# Redesigning a nanobody loop by loop against a photosystem II maintenance protein

The target is the Maintenance of Photosystem II under High light 2 C-terminal domain-containing protein from Lotharella, possibly one domain of it. The binder is a nanobody.

Target sequence: MAEHYVVQAVGKLLEISEEMESENLSTATETLFKPGPNGWVTPLVQTLSEMSTTAEQRQSCAALEKSLFQMCNAAESKNIEGMRTAYSSIYSSLYNWAAKTELEGTVHKMLI

Starting nanobody sequence: EVQLVESGGGLVEAGGSLRLSCVASGLTSSILSMAWFRQVPGQEREFVSHIFLDIPSTYYADSVKGRFTISRDNAKNAMYLQMNELKPDDTAVYYCAAARFLYRGITRPERYAFWGQGTQVTVSS

Predicted starting complex, target first:
Amino acid sequence: MAEHYVVQAVGKLLEISEEMESENLSTATETLFKPGPNGWVTPLVQTLSEMSTTAEQRQSCAALEKSLFQMCNAAESKNIEGMRTAYSSIYSSLYNWAAKTELEGTVHKMLI
Amino acid sequence: EVQLVESGGGLVEAGGSLRLSCVASGLTSSILSMAWFRQVPGQEREFVSHIFLDIPSTYYADSVKGRFTISRDNAKNAMYLQMNELKPDDTAVYYCAAARFLYRGITRPERYAFWGQGTQVTVSS
Repeated sequence: MAEHYVVQAVGKLLEISEEMESENLSTATETLFKPGPNGWVTPLVQTLSEMSTTAEQRQSCAALEKSLFQMCNAAESKNIEGMRTAYSSIYSSLYNWAAKTELEGTVHKMLI
Repeated sequence: EVQLVESGGGLVEAGGSLRLSCVASGLTSSILSMAWFRQVPGQEREFVSHIFLDIPSTYYADSVKGRFTISRDNAKNAMYLQMNELKPDDTAVYYCAAARFLYRGITRPERYAFWGQGTQVTVSS
């Protein structure tokens, strides 16, 4: 269950990096939010929150949610530096949630 | 922009050790990760090691795993490569590189936006 959402999130971050390098802020915003009920962000945060079993995972999930909102706000205000900072925090929080689980190896292989 | 400056290269006997340093300056808050590459004249740059700056995740090429250790000191905006049990095949120019984002293929030089000038490491037999 969590594997699906973690893998999807890393894939979305990889898409967003390419869009940010081309300075395509509206496309990056659409990838991150995806308007309407088919967005990926809300189900990710909800699932990880529900599946958190340690204080460290709950803290990482809260940090992830905060960073995702910061990214969205930065994108809407066309704040490229804010987007870069939030991007790093999103990945760090997601990694820290998956750390010491089988998903850490999965995330690692997606970067190779 | 970001500027990267390597240091610590030199001549060392086989079996010896060296520690390379890379100091970043400029807009360093935009850097997600840093890496070491090396290059022998006439060959393409070869991946050596990679580190994320704010999580405990490191990667090594198989040829250096167990002998080299990458580390960072974020307060100094610095990355290090501790190279032990050096072999003549480790002779190369070593480059520091940095990336802003998460990319597939972290071993590929084209994924890195910023590069240092390189520092020569020569391992004598």

Residues are numbered sequentially along each chain as shown. Every structure and every binding effect described here was computed by a model, not measured in a laboratory.

## G105->Q

For the G105->Q variant, the predicted binding affinity declined, so the starting design remained the running best. G105 sits in CDR3, the nanobody's longest binding loop. Its backbone hydrogen-bonded to the backbones of the target's L111 and I112, at the very end of the target chain. With glutamine there, the model gave no placement reliable enough to read contacts from. Glycine has no side chain, so a likely reason is that the bulkier glutamine was hard to fit where the two backbones run close together.

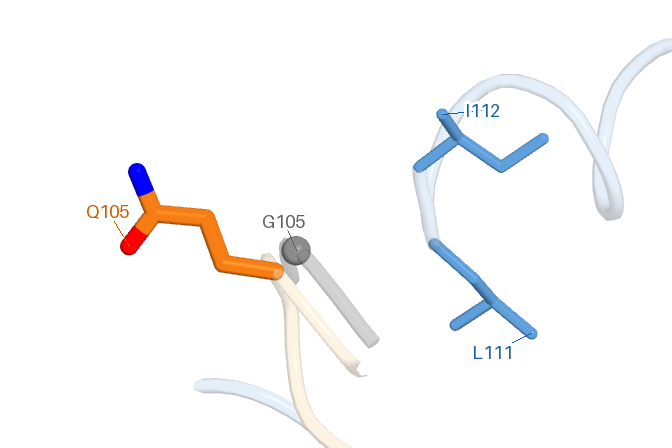
Close-up of G105->Q beside target residues L111 and I112, with the old side chain in gray, the new one in orange and the target's residues in blue. In every panel, a dashed line is a polar contact in that particular model; a bond that most other predictions lack is treated as absent in the text.

## A99->N and R100->F

Together, A99->N and R100->F were predicted to render the binder far more potent at binding the target, and this candidate became the running best. Both positions are in CDR3. Residue 99 had no steady target contact as alanine and gained none as asparagine. At 100, the original arginine lay against the target's R84, another positively charged residue. Phenylalanine kept the packing against R84 without the charge. Relief from that repulsion probably helped, although the two mutations were not tested apart.

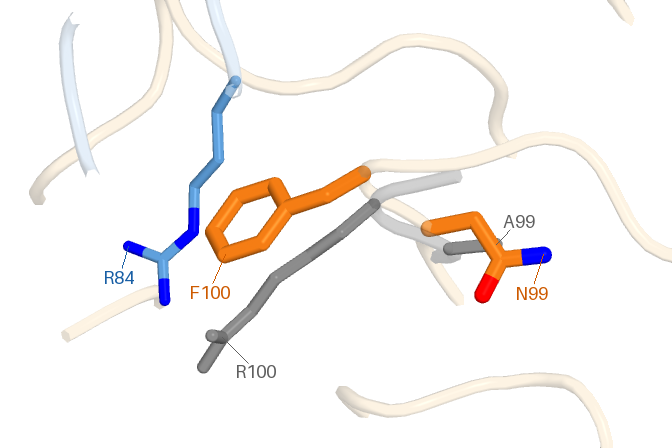
Close-up of A99->N and R100->F, with the target's R84.

## F101->Y and A113->S

The pair F101->Y and A113->S in the binder was expected to raise affinity for the target, and the candidate became the running best. In CDR3, F101 had been packing on the target's S17, M20, R84 and Y87. Tyrosine kept all of those contacts, added packing on E21, and formed a hydrogen bond to R84. Further along, A113 had touched nothing steadily, while S113 hydrogen-bonded to E21. Both changes added polar contacts to a charged patch of the target, which may explain the gain, but the model did not separate their shares.

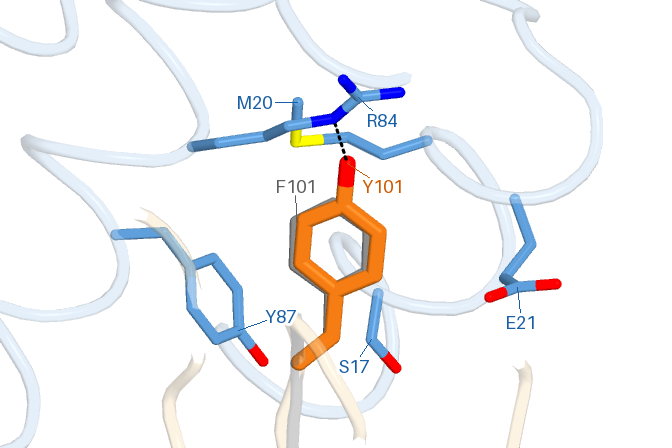
Close-up of F101->Y, with target residues S17, M20, E21, R84 and Y87.

## F52->V

For the F52->V variant, the predicted binding affinity declined, and the running best stayed in place. F52, in CDR2, packed on the target's Y91 and L111. Valine still reached Y91 but lost L111. Elsewhere, L32 and Y103 of the binder each picked up a packing contact, while Y101 and L102 each lost one. The simplest reading is that valine is too small to cover the greasy surface that phenylalanine had filled.

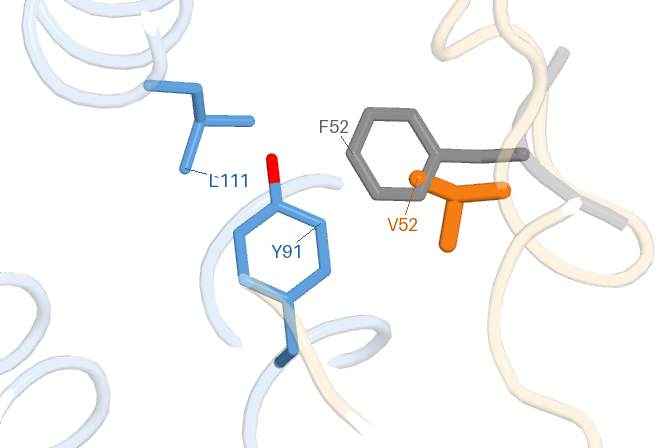
Close-up of F52->V, with target residues Y91 and L111.

## F100->Y

F100->Y was predicted to render the binder neither more nor less potent at binding the target, to within a small margin, and the running best was kept. The residue at 100 packed on the target's R84 either way. In this model the binder's S30 also formed hydrogen bonds to E81 and T85, with no overall gain to show for them. An aromatic ring seems to be what matters here, with the extra hydroxyl making little difference.

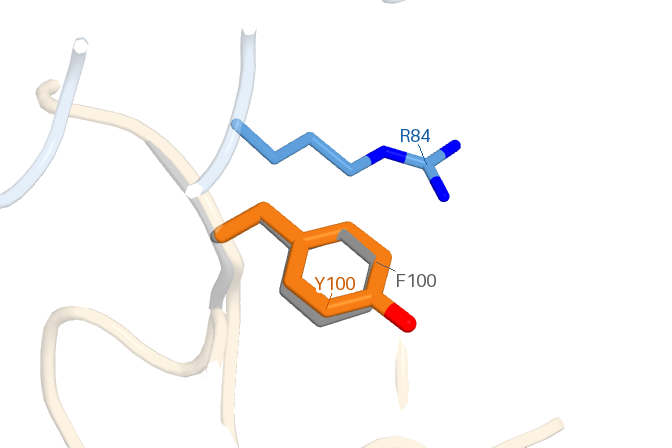
Close-up of F100->Y, with the target's R84.

## S30->D

S30->D in the binder was expected to lower affinity for the target, leaving the running best unchanged. S30, in CDR1, rested against the target's R84. Aspartate held that position and added a salt bridge to R84, which looks favorable by itself. However, the hydrogen bond between the binder's Y101 and the same arginine disappeared. The new negative charge may have drawn R84 away from a partnership that was worth more.

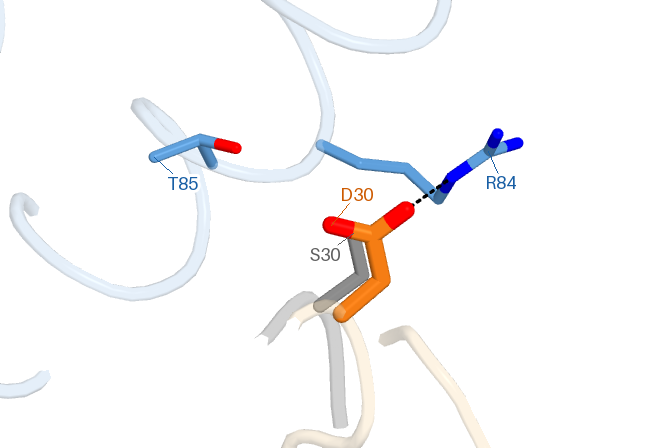
Close-up of S30->D, with target residues R84 and T85.

## I55->L and P56->L

For the variant carrying I55->L and P56->L, the predicted binding affinity declined, and the running best held its place. Both residues are in CDR2. Leucine at 55 packed on the target's Y91, S92 and Y95, just as isoleucine had. P56 had packed on Y95, but L56 made no steady contact. The binder's D54 gained a hydrogen bond to S88, while Y101 and Y103 stopped packing on E21. The contact lost at 56 is one plausible cause, but the pair cannot be untangled from this result.

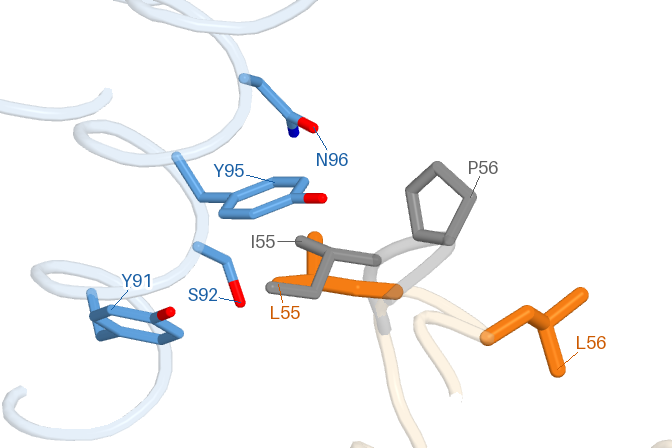
Close-up of I55->L and P56->L, with target residues Y91, S92, Y95 and N96.

## Y101->L and R104->M

Together, Y101->L and R104->M were predicted to render the binder far less potent at binding the target, so the running best was retained. In CDR3, Y101 had packed on five target residues and hydrogen-bonded to R84. Leucine kept S17, M20 and Y87 but lost both E21 and R84. R104 had packed on L14 and used its side chain to hydrogen-bond to the backbone of M110. Methionine kept only the packing. Both replacements are greasy side chains that cannot make the lost hydrogen bonds, which fits the large drop without dividing the blame.

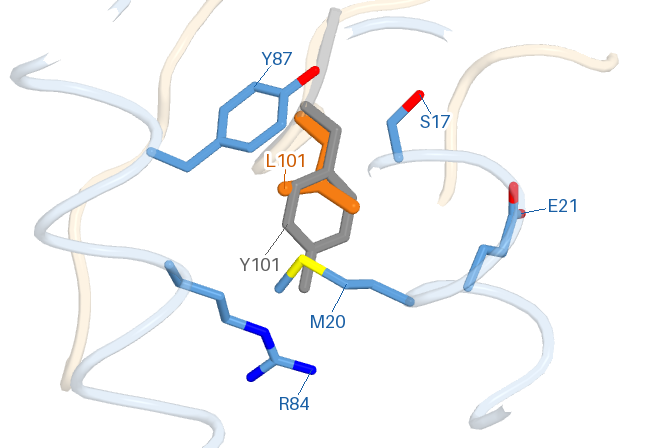
Close-up of Y101->L, with target residues S17, M20, E21, R84 and Y87.

## F52->Y and I55->V

The pair F52->Y and I55->V in the binder was expected to lower affinity for the target, and the running best did not change. Tyrosine at 52 packed on the target's Y91 and L111, as phenylalanine had. Valine at 55 kept S92 and Y95 but lost Y91. D54 gained a hydrogen bond to S88, evidently not enough to compensate. The shorter valine is the more visible weakness, though a cost from the added hydroxyl at 52 cannot be ruled out.

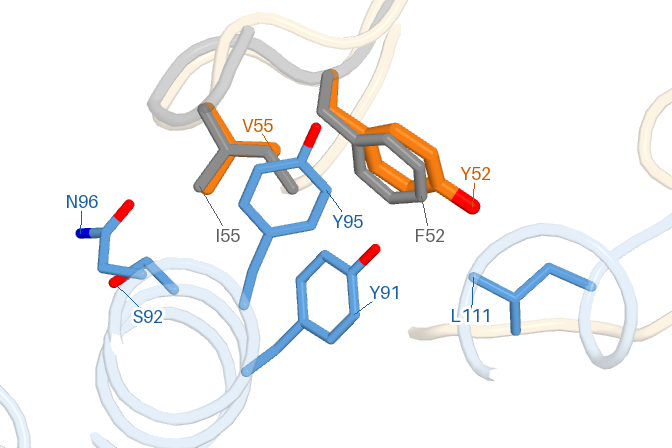
Close-up of F52->Y and I55->V, with target residues Y91, S92, Y95, N96 and L111.

## S30->N and I106->L

For the variant with S30->N and I106->L, the predicted binding affinity held roughly steady, and the running best was kept. In CDR1, N30 still packed on the target's R84 and added hydrogen bonds to T85 and to the backbone of E81. In CDR3, L106 kept its backbone hydrogen bond with L111 but lost the packing isoleucine had made on L111 and I112. Nearby, R104 lost its hydrogen bond to M110, and G105 lost its own to I112. Gains on one side and losses on the other may have canceled out.

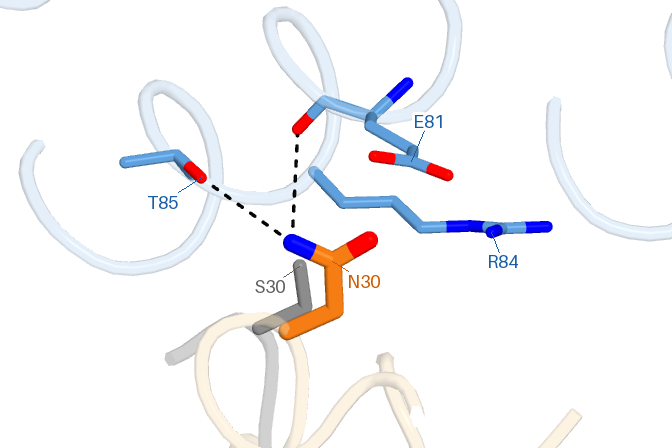
Close-up of S30->N, with target residues E81, R84 and T85.

## R104->V

R104->V was predicted to render the binder less potent at binding the target, so the running best stood. R104 packed on the target's L14, and its side chain hydrogen-bonded to the backbone of M110. Valine kept the first contact and lost the second. Since valine's side chain cannot hydrogen-bond, that missing link is the likeliest reason for the decline.

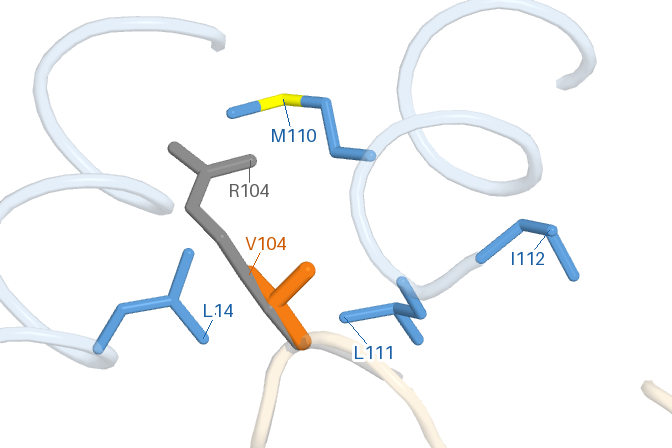
Close-up of R104->V, with target residues L14, M110, L111 and I112.

## S113->D

S113->D in the binder was expected to lower affinity for the target, and the running best was unaffected. S113 had hydrogen-bonded to the target's E21. Aspartate brought a negative charge close to that negatively charged glutamate, and the hydrogen bond was gone. Two other binder contacts also vanished: S30 with R84, and Y101 with E21. Repulsion between like charges is the natural explanation.

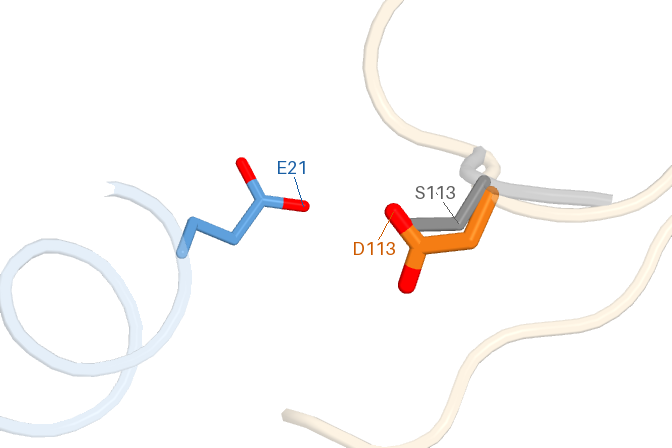
Close-up of S113->D, with the target's E21.

## S30->T and I55->L

For the variant with S30->T and I55->L, the predicted binding affinity declined, and the running best remained. T30 still packed on the target's R84, and L55 still packed on Y91, S92 and Y95. The binder's L27 even gained a contact with E81. Nothing in these contacts explains the decline, and either mutation could be responsible.

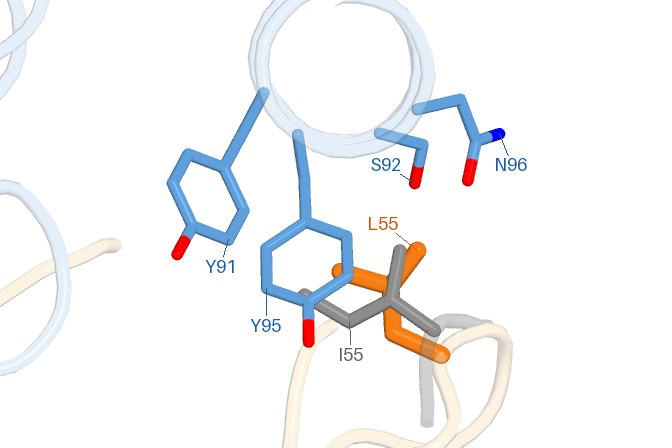
Close-up of I55->L, with target residues Y91, S92, Y95 and N96.

## I106->W

I106->W was predicted to render the binder less potent at binding the target, leaving the running best as it was. I106 had shared a backbone-to-backbone hydrogen bond with the target's L111 and packed on L111 and I112. Tryptophan packed on L111 and hydrogen-bonded to its backbone through the side chain instead, losing I112. Other binder contacts went too: F52 with L111, Y101 with E21, and G105 with I112. Tryptophan's bulk probably disturbed a closely fitted stretch.

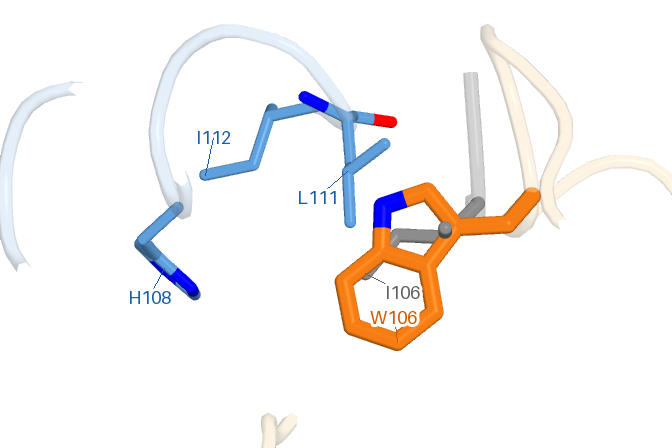
Close-up of I106->W, with target residues H108, L111 and I112.

## G105->W and I106->N

The pair G105->W and I106->N in the binder was expected to lower affinity for the target by a wide margin, and the running best stayed put. W105 kept its backbone hydrogen bond with L111 but lost the one with I112. N106 lost both its backbone hydrogen bond and its packing, leaving only a glancing contact with L111. A bulky residue replacing glycine and a polar one replacing a greasy one both look unsuited to this spot, though their effects were not separated.

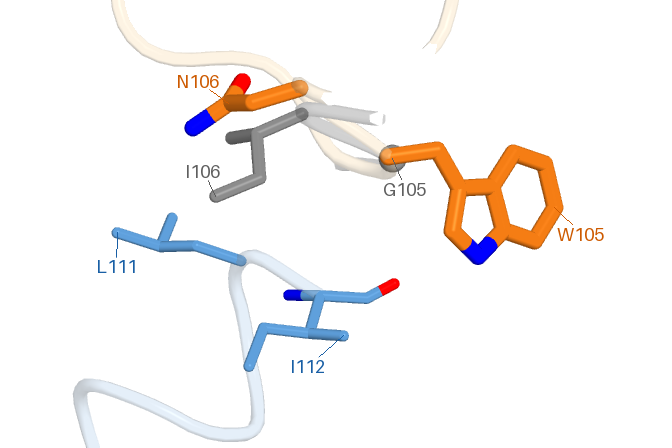
Close-up of G105->W and I106->N, with target residues L111 and I112.

## Y103->K

For the Y103->K variant, the predicted binding affinity improved, and this candidate became the running best. Y103, in CDR3, had packed on the target's S17 and E21 and hydrogen-bonded to E21. Lysine gave up those contacts for a salt bridge with E21. The pairing of opposite charges probably outweighed the lost packing.

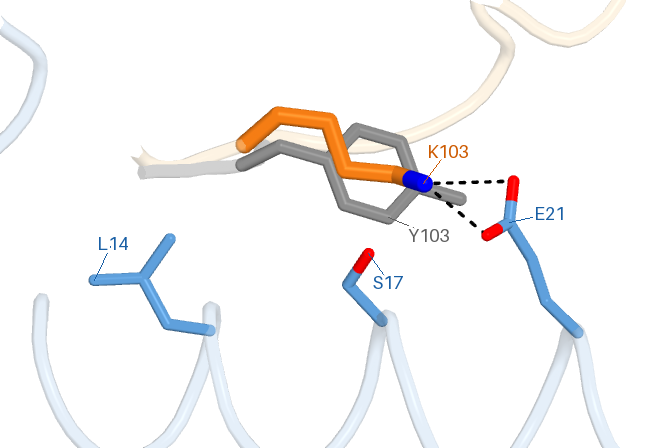
Close-up of Y103->K, with target residues L14, S17 and E21.

## The best design

The Y103->K candidate finished as the overall best, predicted to bind far more strongly than the starting nanobody. It carries five mutations, all toward the end of the chain: A99->N, R100->F, F101->Y, Y103->K and A113->S.

Final nanobody sequence: EVQLVESGGGLVEAGGSLRLSCVASGLTSSILSMAWFRQVPGQEREFVSHIFLDIPSTYYADSVKGRFTISRDNAKNAMYLQMNELKPDDTAVYYCAANFYLKRGITRPERYSFWGQGTQVTVSS

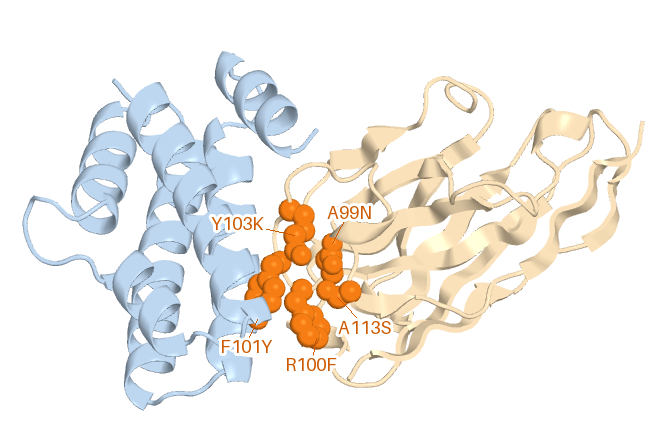
The whole final complex, with the target in pale blue, the binder in pale orange, and the side chains that differ from the start shown as orange spheres.

## What this target wants from a binder

The predictions favor a binder whose CDR3 carries most of the interface, with CDR2 supporting it through greasy contacts.

Charge matters most around the target's E21 and R84. Near E21, the predictions favor a positive residue at 103, where lysine did better than tyrosine, and a small neutral hydrogen-bonder at 113, where aspartate did worse than serine. Near R84, they favor an uncharged aromatic at 100, with phenylalanine and tyrosine about equal. Position 101 appears to want tyrosine, which combines broad packing with a hydrogen bond to R84, though each change there was tested alongside another. Position 30 is less demanding: serine served well, asparagine was tolerated in a pair, and aspartate was worse despite its salt bridge.

At the end of the target chain, around L111 and I112, the fit is tight. Glycine is the favored choice at 105, since both larger residues tried there came with declines. At 106 a mid-sized greasy residue suits best: isoleucine is the safe choice, leucine was tolerated in a pair, and tryptophan was worse. Arginine at 104 is worth keeping, as neither valine nor methionine can replace its side-chain hydrogen bond. That bond does not appear among the final model's contacts, however, so its role there is less certain.

In CDR2, the target's Y91, S92, Y95 and L111 call for greasy side chains of the right size. Phenylalanine at 52 is favored over valine. Isoleucine at 55 looks best left alone, although its replacements were only ever tried in company.

What to avoid, then, is a positive charge facing R84, a negative one facing E21, and bulk where the binder's backbone meets the end of the target chain. A new contact is also no guarantee of a better design: several candidates gained hydrogen bonds, or even a salt bridge, without any predicted improvement.